# Reading a nanobody interface on a HIRAN domain-containing protein

The surface this nanobody covers is a patch of strands and adjoining loops on a HIRAN domain-containing protein from Pseudomonadota, with charged side chains scattered among nonpolar ones. Nothing here rests on binding measurements: every structure and effect is predicted.

Target sequence: MNRRSFLSTLTALLGAGGASAATLSLGGQSNTEHRIELLRSPIAGFQYHDGETVWSQLRVADALQLIREADNVHDPRAVRVEWQGHILGYVPRLDNATISYLLDHQQNLQAYITALEESRNPWQRVTFTVHLAT

Starting nanobody: QVQLQESGGGLVQAGGSLRLSCAASGSIDPILFMGWYRQAPGKQREFVAISSDTYNDAAGSVKGRFTISRDNAKNTVYLQMNSLEPEDTAVYYCNVVDGGKRYWGQGTQVTVSA

A model of the two together, with the target as the first chain:
Amino acid sequence: MNRRSFLSTLTALLGAGGASAATLSLGGQSNTEHRIELLRSPIAGFQYHDGETVWSQLRVADALQLIREADNVHDPRAVRVEWQGHILGYVPRLDNATISYLLDHQQNLQAYITALEESRNPWQRVTFTVHLAT
Amino acid sequence: QVQLQESGGGLVQAGGSLRLSCAASGSIDPILFMGWYRQAPGKQREFVAISSDTYNDAAGSVKGRFTISRDNAKNTVYLQMNSLEPEDTAVYYCNVVDGGKRYWGQGTQVTVSA
């Protein structure tokens, strides 16, 4: 096994909790070969953090920081999502196994806002993607 | 650092089409996100469409009528606007995000007459 980006023969294990990430393209030359989309997901817990305070400043394609919280007593795989130092929430538990693993192994993950919506449902407010940069 | 040059705006009758272009210069690497926002008089600037190397998307209000595409060799993004309505009248801004920094074009006016 000399290629970590193809671990598990790249089955639907990436994004096993979300169907959107299960169809990653494999083995082809695409877009310069240095980014692989791993996840497309809402931010979990948006209502409990700084999101409303910064809402008018958020824009599609804004970079997000993924911060590993290995000492989180509620979820040892927790990954906090920040925008310019403000906490927006977390990668959902169903989607954080691969993300937390890659962060723990010092892989270069890049995250970006892909959709913003006014909604009373906090799960519909911010959608983001995570890419593995090689 | 990144400089944006928009073109393709103008006056068109309702039901017509326009194609906007935005060429980016000054970037060393392929630009990750290229897209469009617009601002109608008296309103906030709003998202229209985005293109990345893994997907394209458009705001719900323009889905099916507006199509975004890009030519990475030229660092150029296009917005094909079909079935234009008077409510599409706005200044359209090219938007690029590269290296976590957001860049804006000067804007190009689109006016859709009834």

Numbering runs sequentially along each chain and follows no antibody scheme. Every replacement is in the binder, and each variant is compared with the parent sequence, the best design up to that point.

## Y55I

Binder Y55, in CDR2, rests against target R40 and T114. What's the verdict on Y55I?

Result: Neutral. Predicted binding is essentially unchanged, and the parent sequence stays. Isoleucine reaches the same two residues, while the pose shifts and the backbone of binder T54 gains a hydrogen bond to target R40. An aromatic ring seems dispensable for this packing.

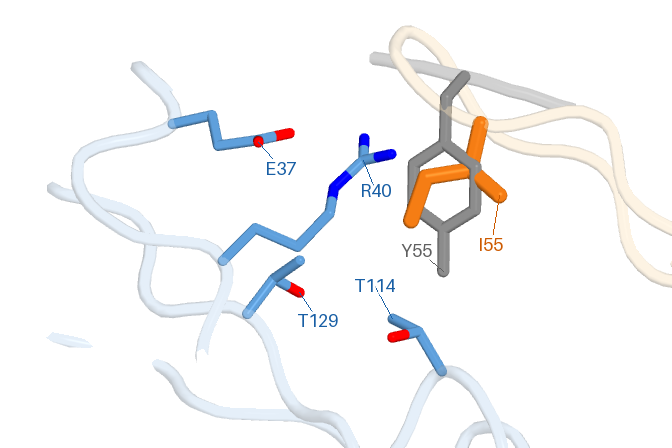
Y55I near target E37, R40, T114 and T129, with the old side chain gray, the new one orange and the target's residues blue. Each close-up shows one of several predicted models, with close polar atoms joined by dashes; the description keeps to bonds found in a majority of the models.

## Y55K/V97I

Binder Y55 lies on target R40 and T114, and V97 in CDR3 touches target A61. What verdict would you give Y55K/V97I?

Result: Unfavourable; predicted binding goes down, and the pair is dropped. No reliable binding pose emerges. Lysine may be repelled by target R40, or isoleucine may crowd A61, but this variant cannot separate the two.

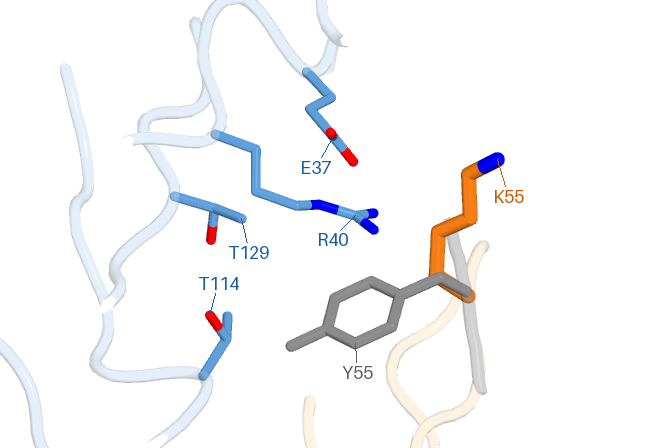
Y55K near target E37, R40, T114 and T129, with the variant laid onto the earlier design's pose.

## R102F

Binder R102, in CDR3, leans on target R59, hydrogen-bonds to the backbone of V60 and forms a salt bridge with D62. What does R102F do to the interaction?

Result: It is predicted to loosen it, so arginine stays. The variant cannot be placed on the target with confidence. Phenylalanine offers neither a positive charge nor a side-chain hydrogen-bond donor, and the missing polar links probably explain the loss.

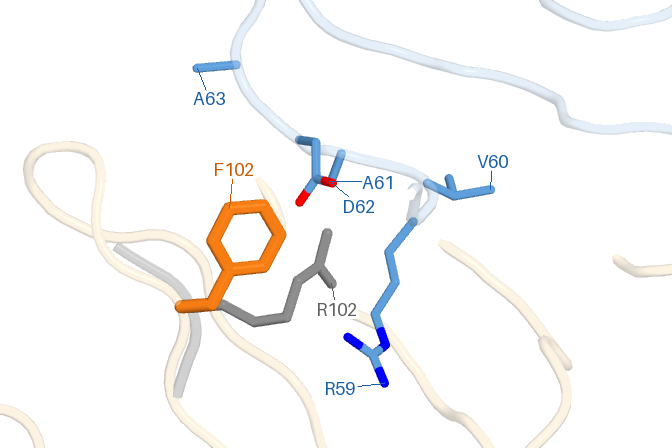
R102F beside target R59 through A63, with the variant superimposed on the earlier pose.

## L32Y/R102Y

Binder L32, in CDR1, sits against target R35 and Y112, while R102 engages target R59, V60 and D62. What's the verdict on two tyrosines here?

Result: Unfavourable, with weaker predicted binding, and neither is kept. The pose is again uncertain. Tyrosine can donate a hydrogen bond but cannot replace the salt bridge to target D62. The extra bulk at binder position 32 may also contribute.

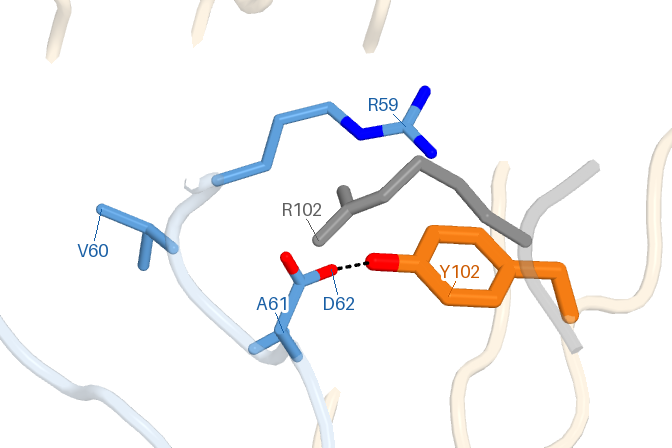
R102Y beside target R59, V60, A61 and D62.

## D53E/T54F

In CDR2, binder D53 only grazes target R35, and T54 touches and hydrogen-bonds to target E37. What verdict would you give D53E/T54F?

Result: Favourable; predicted binding goes up, and this becomes the parent sequence. Binder E53 still only brushes target R35, but F54 spreads across R35, I36, E37 and H131. A broad ring covering the strands plausibly outweighs one lost hydrogen bond, although the gain belongs to the pair of replacements.

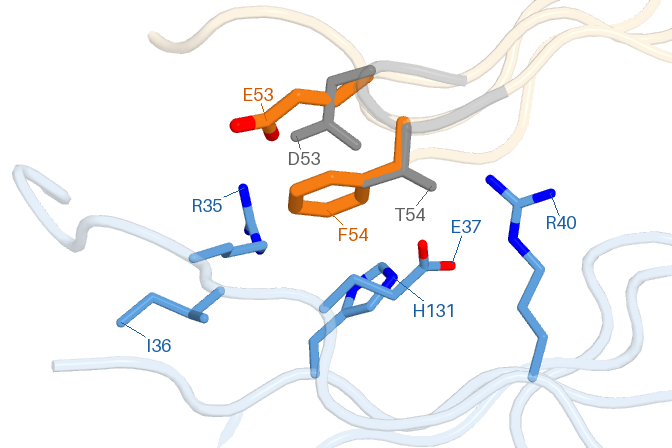
T54F and D53E near target R35, I36, E37, R40 and H131, with the old binder laid onto the new pose.

## F54S/R102H

Binder F54 covers target R35, I36, E37 and H131. Binder R102 bonds to target V60 and D62 and lies against R59, close to its like charge. What does F54S/R102H do to the interaction?

Result: It is predicted to loosen it severely, and the variant is discarded. No dependable pose is found. Serine lacks the ring's surface, and histidine is shorter than arginine and mostly uncharged, so two separate footholds may be weakened at once.

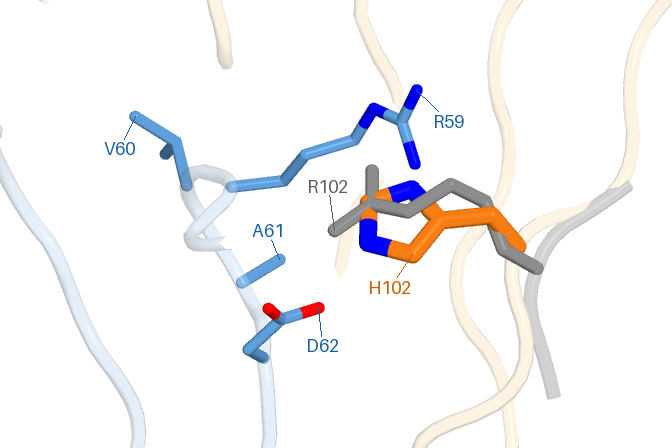
R102H beside target R59, V60, A61 and D62, with the variant overlaid on the earlier pose.

## Y55K

Binder Y55 still contacts target R40 and T114. What's the verdict on Y55K alone?

Result: Unfavourable, with weaker predicted binding, so tyrosine remains. Lysine stays against target R40 but loses T114. Reduced packing and a positive charge beside an arginine are the likely costs.

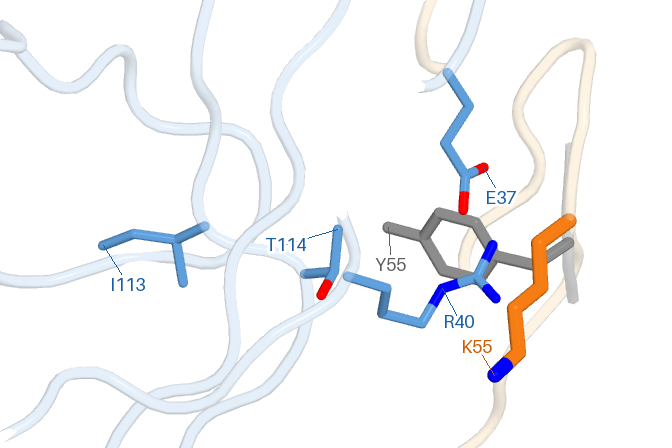
Y55K near target E37, R40, I113 and T114.

## F54N

Binder F54 lies across target R35, I36, E37 and H131. What verdict would you give F54N?

Result: Unfavourable; predicted binding goes down, and phenylalanine is retained. Asparagine makes only glancing contact with target E37 and R40. This single replacement supports the idea that the ring's broad coverage matters.

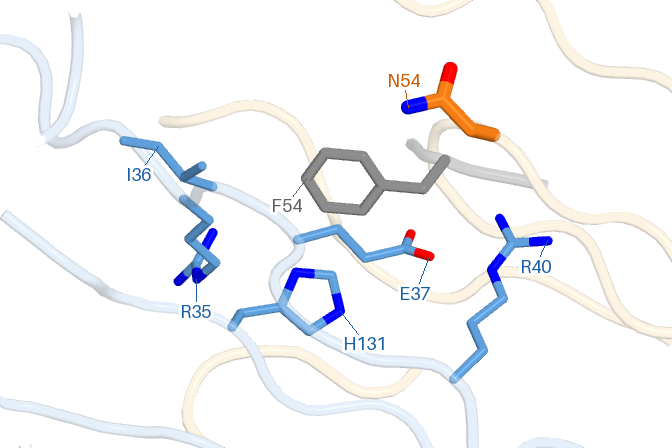
F54N near target R35, I36, E37, R40 and H131.

## D57W

Binder D57, in CDR2, makes only faint contact with target T114 and A115. What does D57W do to the interaction?

Result: It loosens the predicted interaction, and the replacement is dropped. Tryptophan does settle against target A115, so the contacts alone do not explain the decline. Its large double ring may fit this spot awkwardly.

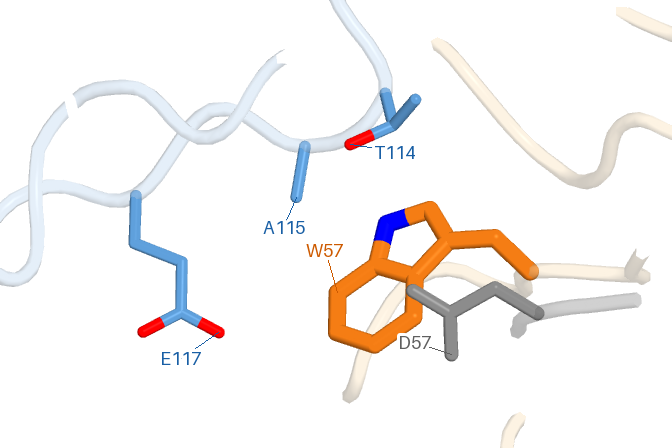
D57W near target T114, A115 and E117.

## P30S/Y55H

Binder P30, in CDR1, has no consistent contact with the target, and Y55 rests on target R40 and T114. What's the verdict on P30S/Y55H?

Result: Favourable: predicted binding improves, and both enter the parent sequence. Binder S30 hydrogen-bonds to target R35, while H55 touches and hydrogen-bonds to both E37 and R40. The pose shifts, and binder D57 gains a salt bridge with target R40.

Histidine can both donate and accept hydrogen bonds, which may suit a site between an acid and a base. Removing proline may also free CDR1, so neither replacement can take sole credit.

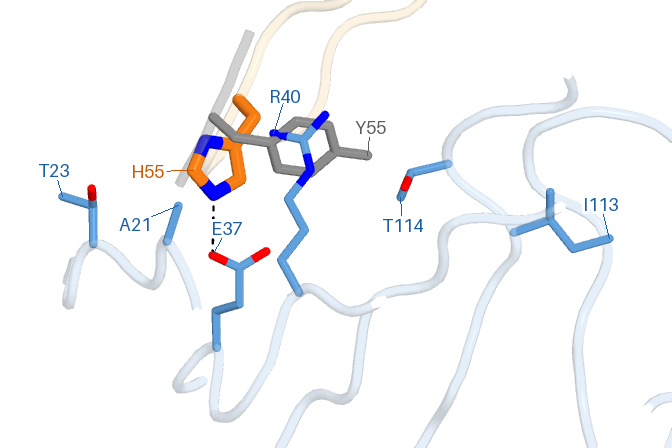
Y55H with target E37, R40, I113 and T114 among the residues drawn.

## S30G

Binder S30 hydrogen-bonds to target R35. What verdict would you give S30G?

Result: Neutral; predicted binding is flat, and the parent sequence keeps its serine. Glycine hardly reaches target R35, which suggests that the serine's hydrogen bond contributes little.

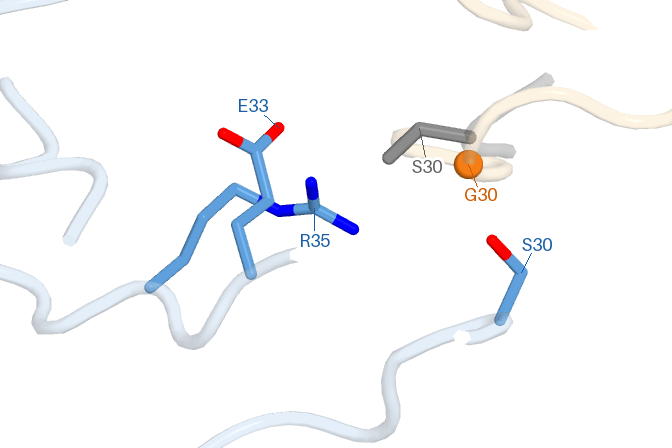
Binder S30G near the target's own S30, E33 and R35.

## L32Y/D57R

Binder L32 contacts target R35 and Y112, and D57 now pairs with target R40. What does L32Y/D57R do to the interaction?

Result: It is predicted to loosen it, and neither replacement is carried forward. Binder Y32 keeps the leucine's partners, while R57 gives up the salt bridge and lies against target A115. Reversing the charge near target R40 is a plausible cause, but crowding by the tyrosine cannot be excluded.

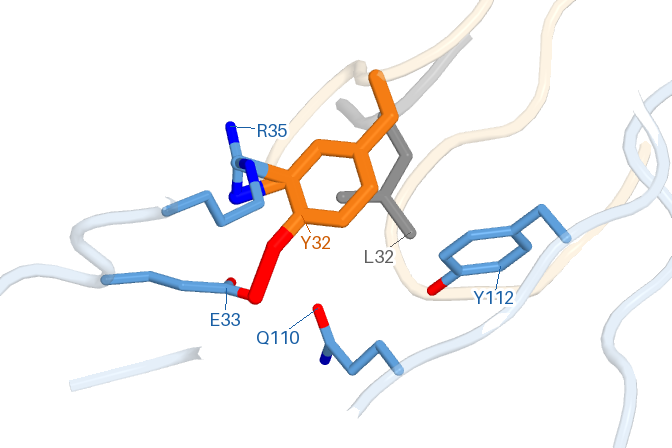
L32Y near target E33, R35, Q110 and Y112.

## L32V

Binder L32 sits against target R35 and Y112. What's the verdict on L32V?

Result: Favourable: predicted binding improves, and valine joins the parent sequence. It contacts only target Y112, but the backbone of binder I31 now hydrogen-bonds to target R35, and binder R102 gains contact with target A61. The shorter side chain may let CDR1 settle into a better fit.

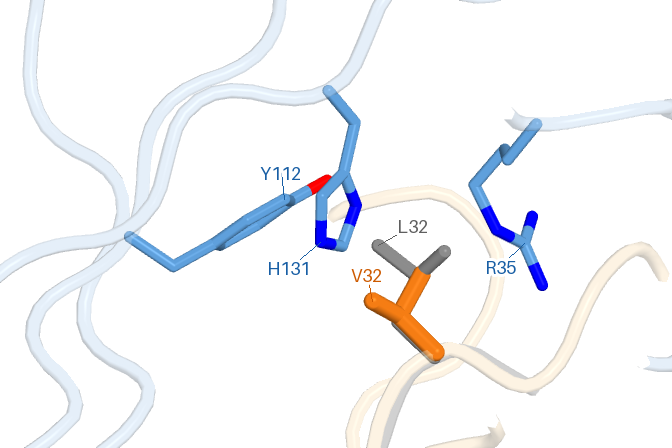
L32V near target R35, Y112 and H131.

## D57Y

Binder D57 forms a salt bridge with target R40. What verdict would you give D57Y?

Result: Favourable; predicted binding goes up, and the replacement is kept. Tyrosine gives up the salt bridge and rests on target T114, while binder I50 loses contact with target A61.

An exposed salt bridge can be worth little, and the ring may usefully cover T114, which binder position 55 no longer touches. Bulk alone seems insufficient, since tryptophan fared worse than aspartate, though in an earlier parent sequence with a different pose.

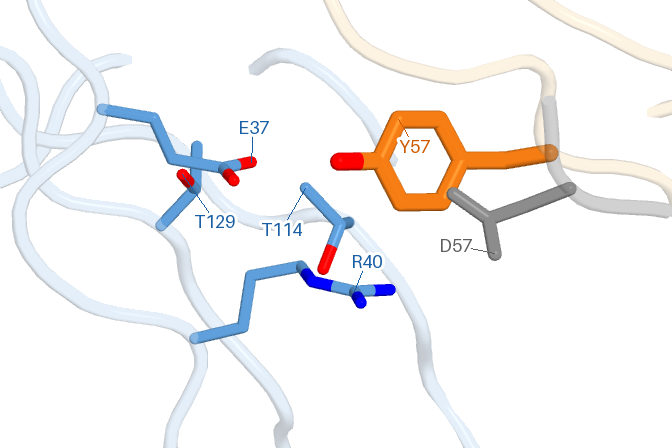
D57Y near target E37, R40, T114 and T129.

## R102I

Binder R102 lies against target R59 and A61 and keeps its bonds to the V60 backbone and D62. What does R102I do to the interaction?

Result: It is predicted to loosen it sharply, so the parent sequence stands. The variant has no trustworthy pose. Like phenylalanine, isoleucine can make neither polar link, suggesting that nonpolar packing cannot substitute for them.

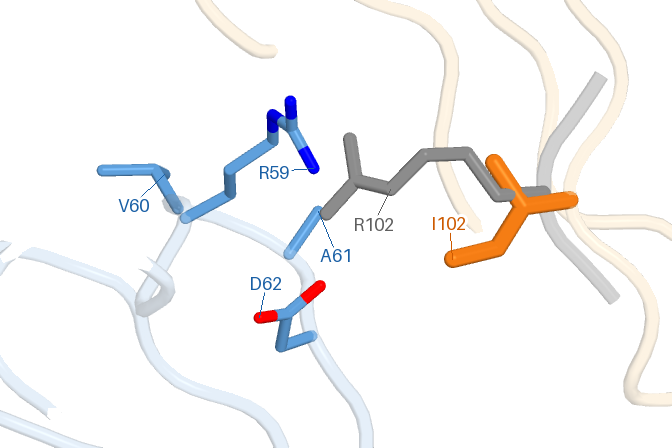
R102I beside target R59, V60, A61 and D62, with the variant laid onto the earlier pose.

## The best design

The best design carries P30S/L32V/D53E/T54F/Y55H/D57Y. It is predicted to bind far better than the starting nanobody, and its interface is modelled with confidence. In this model binder E53 also forms a salt bridge with target R35.

Final sequence: QVQLQESGGGLVQAGGSLRLSCAASGSIDSIVFMGWYRQAPGKQREFVAISSEFHNYAAGSVKGRFTISRDNAKNTVYLQMNSLEPEDTAVYYCNVVDGGKRYWGQGTQVTVSA

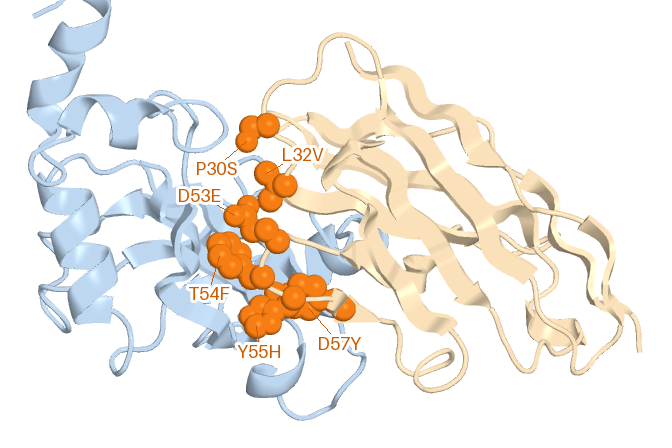
The whole final complex, with the target pale blue, the binder pale orange and side chains that differ from the start as orange spheres.

## What this target wants from a binder

At the target loop from R59 to D62, the predictions favor arginine at binder position 102, where it reaches both the V60 backbone and D62. Every variant that replaces it fares worse and lacks a reliable pose. Binder F33, Y37, F47 and I50 also contact this loop, but their importance is untested.

On the strands, the predictions favor a broad ring at binder position 54, covering target R35, I36, E37 and H131. They favor a compact nonpolar valine at 32 against target Y112, and tyrosine at 57 against target T114. Histidine at 55 bridges target E37 and R40, though its gain comes together with P30S, just as glutamate at 53 arrives with T54F. Position 30 accepts serine or glycine about equally.

The predictions argue against giving up binder R102, putting a small polar residue at 54, placing lysine at 55 beside target R40, or using tryptophan at 57. Tyrosine at 32 and arginine at 57 also look unpromising, although each is seen only alongside another replacement.